Substitutions in a nanobody against the Miro domain of human mitochondrial Rho GTPase 1

The target Miro domain: KKDVRILLVGEPRVGKTSLIMSLVSEEFPEEVPPRAEEITIPADVTPERVPTHIVDYSEAEQSDEQLHQEISQANVICIVYAVNNKHSIDKVTSRWIPLINERTDKDSRLPLILVGNKSDLVEYSSMETILPIMNQYTEIETCVECSAKNLKNISELFYYAQKAVLH

The starting nanobody: QVQLVESGGGLVQAGGSLRLSCAASGFTNGLKNMAWFRRAPGKEREFVAYIIRDGEPTEYTDSVKGRFTISRDHAKNTVSLQMNSLRPEDTAVYYCAKKLYGRGRFYWYWGQGTRVTVSA

Predicted structure:
Amino acid sequence: KKDVRILLVGEPRVGKTSLIMSLVSEEFPEEVPPRAEEITIPADVTPERVPTHIVDYSEAEQSDEQLHQEISQANVICIVYAVNNKHSIDKVTSRWIPLINERTDKDSRLPLILVGNKSDLVEYSSMETILPIMNQYTEIETCVECSAKNLKNISELFYYAQKAVLH
Amino acid sequence: QVQLVESGGGLVQAGGSLRLSCAASGFTNGLKNMAWFRRAPGKEREFVAYIIRDGEPTEYTDSVKGRFTISRDHAKNTVSLQMNSLRPEDTAVYYCAKKLYGRGRFYWYWGQGTRVTVSA
């Protein structure tokens, strides 16, 4: 069986790297690097016994060509936005989905997952804003709202990302 | 000092029930990403049940679906495996496990195991 590569992308300051670091540390990091190191989940640790790799994209450290390479190697892409940041939500449709679609084979099935981080900072859900986007783009498998600060839905996100590849 | 301690194993007749318990201590994020595995005589350790947190998501190996239920109790800091309609082929040492991260990868941290024997 082929490895599962999960690529996380998104605008700066949506908390993408903190989200990844909170998965491995099981606590909210006080400082984060510009890019998280690649994380490996060996086959014997996954329910489907398929090795999984979690890859962080960093605009500060990686060129556009490196991003394109990561997109081409990804089996699922998580597009992270902040629920309290309209600009980051607008960029889902204005930047990230078009960029991904331009660099993927139209015959391939590359599932996308929308990730609404920082849900702890608001009393509302982003789902009413996100649902029209999900209806417009069939490649979007689901949307998960999470909080790296409160450790909410972190493990669940990566579980759903792996499932999106294997179903 | 992290620790997983299983209990509740024993001898039971086919068709009977047992409830296994796993007490977890010392873990920063409590009882998230917990699993039960088992090792039957002469066989490799096999997956039985997995829970990320209360209720959902859970996963079960096909042979135990509908008979076994994994759950957790926040007040007691335990994960349980309710085993109903037991069969002789369920005889095994049952291990509690927690998914942890270290040295660039995730791995299972194992308890010591509890023995379950199901007689015909």

The target site spans Leu23 to Glu26, a strand and its neighbours from Glu38 to Arg49, and a loop and helix from Asn150 to Lys163. Numbering runs sequentially along each chain, not by an antibody scheme. Every structure and binding effect here is computed, not measured. Each design modifies the reference, meaning the best binder so far, initially the starting nanobody.

Take p.Ile52Leu in CDR2, where the starting pose is too uncertain to assign contacts. Does it improve binding?

Prediction: No, a regression. The pose stays uncertain, so contacts cannot explain why.

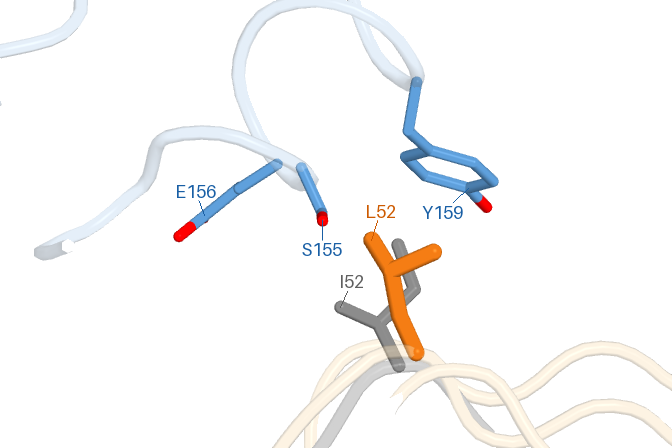
Binder p.Ile52Leu, old side chain gray and new orange, with target Ser155, Glu156 and Tyr159 in blue. Throughout, dashed lines are the polar contacts of just the one model drawn; only those that persist from model to model count as bonds in the text.

Binder Lys32, in CDR1, likewise has no assignable partner. Is p.Lys32Arg favourable or unfavourable?

Prediction: Favourable, and this becomes the reference. The arginine hydrogen-bonds to the backbone of target Leu151, although that bond need not be the cause of the gain.

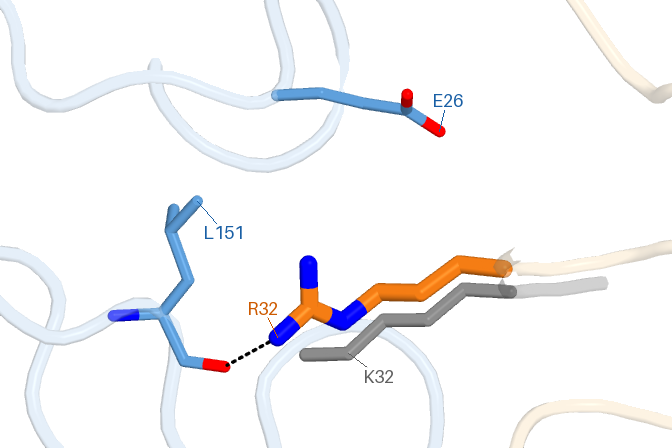
Binder p.Lys32Arg with target Glu26 and Leu151.

In CDR2, Pro57 rests against target Tyr159 and Tyr160. Is p.Pro57Thr likely to harm binding?

Prediction: Yes, likely harmful. No reliable pose remains. A polar hydroxyl may suit these aromatic rings less well than proline's hydrocarbon does.

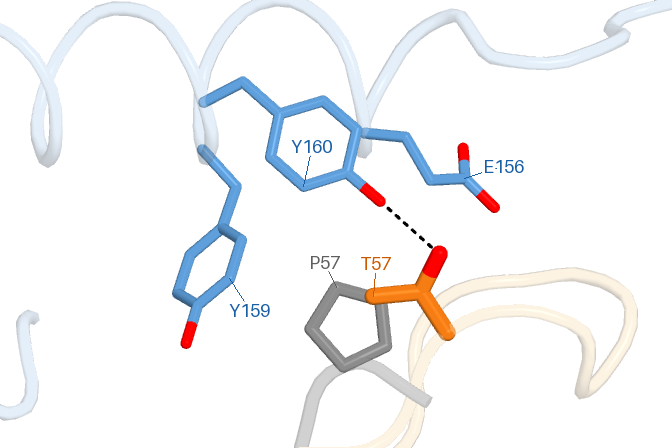
Binder p.Pro57Thr with target Glu156, Tyr159 and Tyr160.

Binder Arg32 bonds to target Leu151, CDR2 Arg53 salt-bridges target Glu156, and CDR3 Trp108 meets target Val45 and the Asp44 backbone. Are p.Arg32Gly, p.Arg53Gly and p.Trp108Leu together better, worse or a tie?

Prediction: Worse. The binder's placement becomes uncertain, and no single substitution can be blamed.

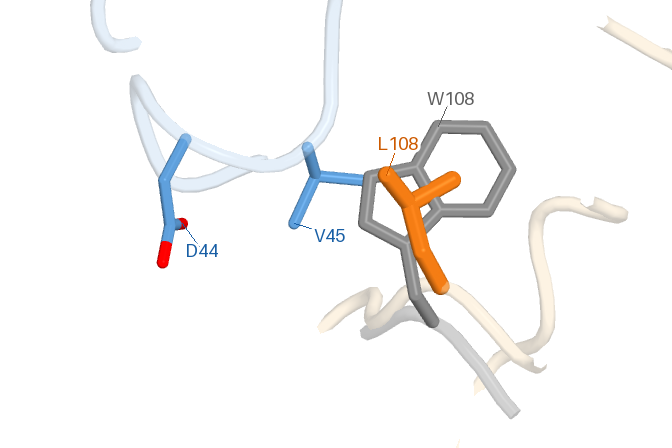
Binder p.Trp108Leu with target Asp44 and Val45.

In CDR3, Lys99 lies against target Val45. Where does p.Lys99Trp stand relative to the reference?

Prediction: Far behind. There is no dependable pose; perhaps the rigid indole is too bulky for this position.

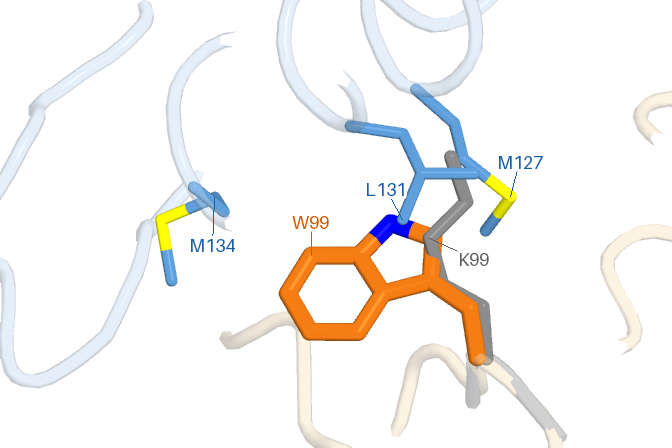
Binder p.Lys99Trp, the old binder overlaid on the new pose, with target Met127, Leu131 and Met134.

Binder Lys98 forms a salt bridge with target Glu26. True or false: would p.Lys98Tyr cost some binding?

Prediction: True, binding is lost, and the pose is unresolved. Trading a flexible cation for a neutral ring plausibly suits the glutamate poorly.

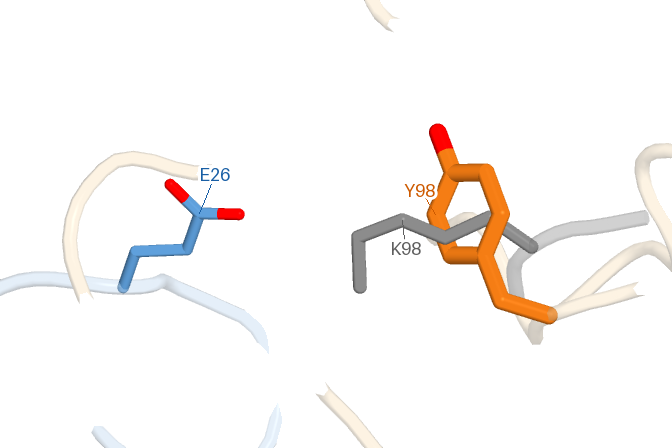
Binder p.Lys98Tyr with target Glu26.

Binder Pro57 contacts the target's tyrosine pair, while binder Lys99 leans on target Val45 and binder Tyr107 grazes it. Do p.Pro57Ile, p.Lys99Leu and p.Tyr107Ser together improve binding?

Prediction: No, a regression. No trustworthy pose emerges, and this design cannot separate the three effects.

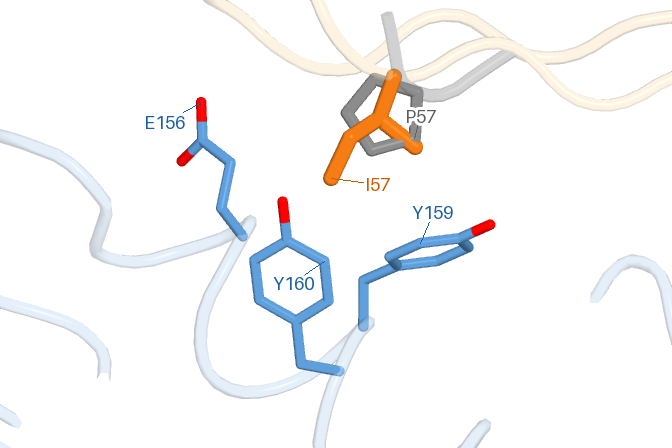
Binder p.Pro57Ile with target Glu156, Tyr159 and Tyr160.

In CDR2, Tyr50 only brushes target Pro47. Is p.Tyr50Phe favourable or unfavourable?

Prediction: Slightly favourable, and it is carried forward. The phenylalanine sits against that proline, suggesting that the ring fits this nonpolar spot better without its hydroxyl.

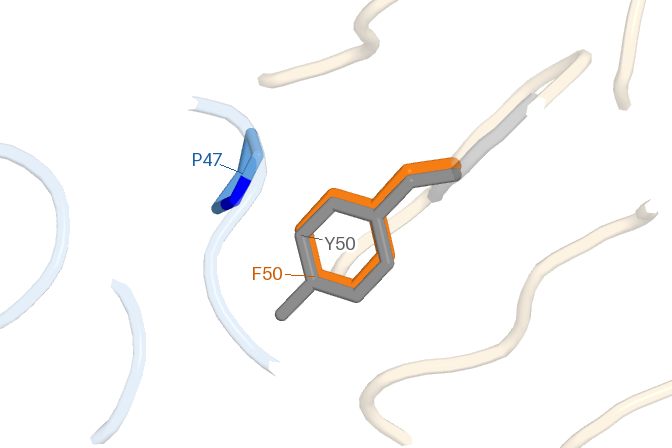
Binder p.Tyr50Phe with target Pro47.

Binder Arg32 now just skims target Glu26, Asn150 and Leu151. Is the charge reversal p.Arg32Asp likely to be harmful?

Prediction: No, likely neutral, so the reference stands. The aspartate has no steady partner. Binder Arg53 and Lys98 lose their salt bridges, and binder Glu59 leaves target Tyr159. In possible compensation, binder Glu44 pairs with target Arg49, and binder Asn29 and Arg53 hydrogen-bond to target Glu26 and the Leu151 backbone, respectively.

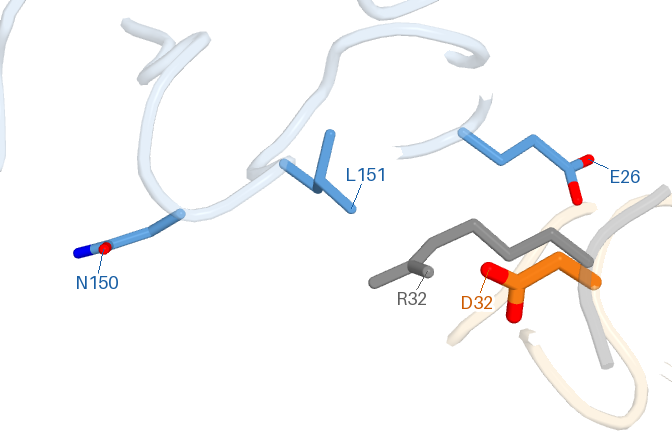
Binder p.Arg32Asp with target Glu26, Asn150 and Leu151.

Binder Pro57 still rests on target Tyr159 and Tyr160. Is p.Pro57Ile alone better, worse or a tie?

Prediction: Slightly better, giving a new reference. Isoleucine keeps both tyrosines and reaches target Glu156. Binder Phe50 also meets target Tyr159, and binder Asn29 bonds to the target's Ser25 backbone. Since similarly branched threonine fares worse, nonpolar character probably matters here.

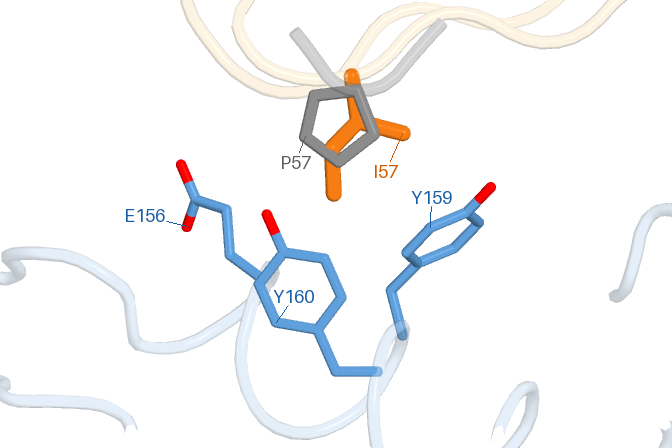
Binder p.Pro57Ile with target Glu156, Tyr159 and Tyr160.

In CDR1, Gly30 makes no lasting target contact. Where does p.Gly30Ser stand?

Prediction: Level with the reference, which is kept. The serine grazes target Glu26, and binder Asn29 shifts its hydrogen bond from that residue's backbone to its side chain. Binder Phe50 and Tyr101 lose their packing against target Tyr159 and Ile39, respectively.

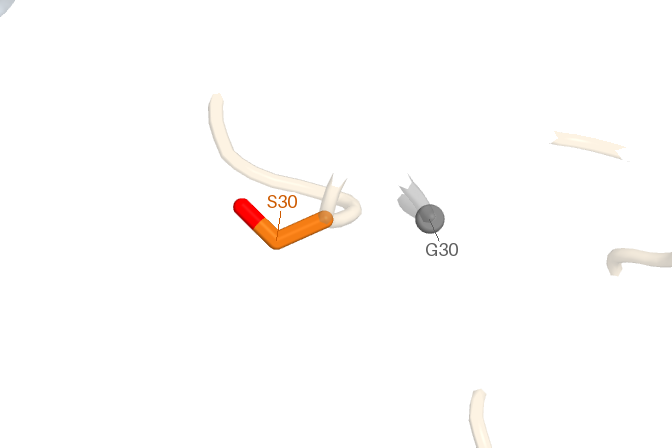
Binder p.Gly30Ser, with no target residue near enough to draw.

Binder Trp108 covers target Val45 and hydrogen-bonds to the Asp44 backbone. True or false: would p.Trp108Leu cost some binding?

Prediction: False; binding is retained, and the reference is unchanged. Leucine loses the bond but keeps the valine contact, which may suffice. Among other shifts, binder Tyr101 gains a hydrogen bond to target Glu37, while binder Ile52 leaves target Ser155.

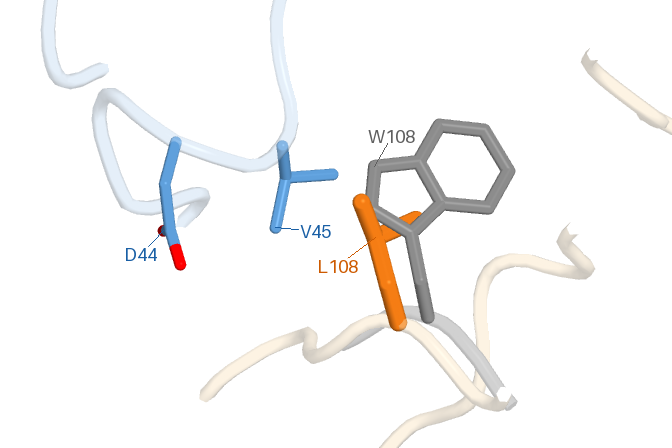
Binder p.Trp108Leu with target Asp44 and Val45.

Binder Gly30 has no steady partner, while target Glu156 both salt-bridges binder Arg53 and lies near the like-charged binder Glu56. Do p.Gly30Ser, p.Arg53Gly and p.Glu56Gly together improve binding?

Prediction: Yes, an improvement, and all three are carried forward. The serine brushes target Glu26, and both glycines lightly touch target Glu156. Binder Asn29 loses its bonds to the target backbone, and binder Phe50 leaves target Tyr159. Relief of charge repulsion or a more pliable CDR2 may outweigh the lost salt bridge, but no one substitution can take the credit.

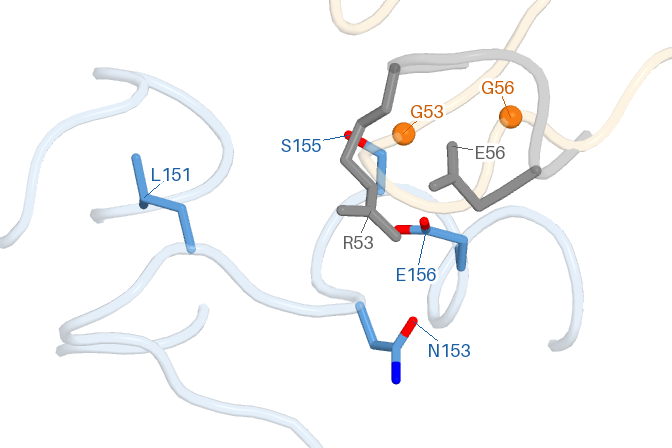
Binder p.Arg53Gly and p.Glu56Gly with target Leu151, Asn153, Ser155 and Glu156.

Binder Lys99 still leans on target Val45. Is p.Lys99Leu alone favourable or unfavourable?

Prediction: Favourable, and it joins the reference. Leucine only skims target Glu26 and Val45, so the benefit may be indirect: a modest nonpolar side chain could settle CDR3 where tryptophan cannot. Binder Lys98 regains its salt bridge, and binder Trp108 moves its backbone partner from target Asp44 to Val45. Binder Phe50 replaces Glu59 in packing against target Tyr159. With p.Pro57Ile also helpful alone, suspicion for their earlier joint regression falls on p.Tyr107Ser, although the backgrounds differ.

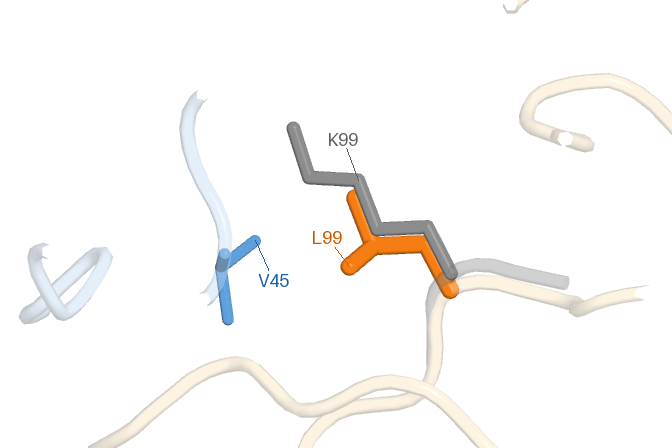
Binder p.Lys99Leu with target Val45.

In CDR2, Gly55 hydrogen-bonds through its backbone to target Glu156. Is p.Gly55Tyr likely to be harmful?

Prediction: No, likely neutral, and glycine stays. The bond survives and the ring lies against target Lys152 and Asn153, polar neighbours that may offer it little reward.

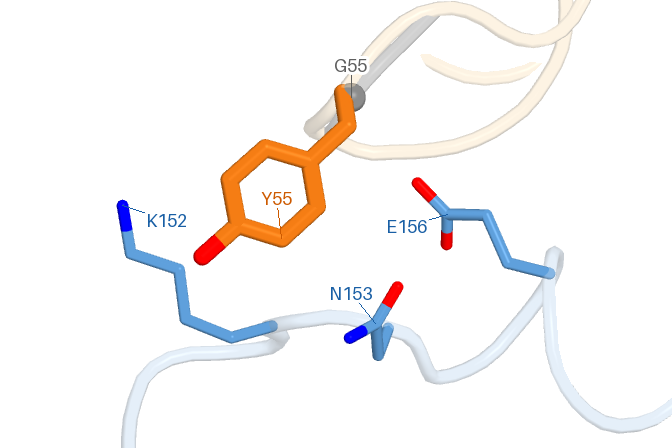
Binder p.Gly55Tyr with target Lys152, Asn153 and Glu156.

The best design overall carries p.Gly30Ser, p.Lys32Arg, p.Tyr50Phe, p.Arg53Gly, p.Glu56Gly, p.Pro57Ile and p.Lys99Leu. It has a confidently modelled interface and is predicted to bind far better than the start.

Its sequence: QVQLVESGGGLVQAGGSLRLSCAASGFTNSLRNMAWFRRAPGKEREFVAFIIGDGGITEYTDSVKGRFTISRDHAKNTVSLQMNSLRPEDTAVYYCAKLLYGRGRFYWYWGQGTRVTVSA

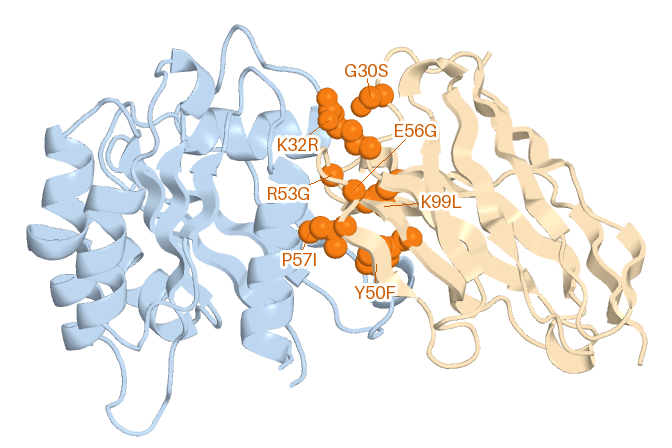
The final complex, target pale blue and binder pale orange, with side chains that differ from the start as orange spheres.

What, then, does this target want? The predictions favour nonpolar CDR2 side chains, with Phe50, Ile52 and Ile57 sharing the target's Pro47, Tyr159 and Tyr160. Around target Glu156 they favour a glycine-rich loop, with binder positions 54 and 55 offering backbone hydrogen bonds. Binder Lys98 and Glu59 supply opposite charges for target Glu26 and Lys163.

In the modelled CDR3, Gly104 and Phe106 pair backbones with target Thr40, and the phenylalanine ring covers target Leu23, Val24, Ile39 and Ile41, though neither binder position is varied here. Binder position 99 does best with leucine, and 108 accepts tryptophan or leucine against target Val45. The predictions argue against leucine at binder position 52, threonine at 57, tyrosine at 98 and especially tryptophan at 99, and more tentatively against serine at 107.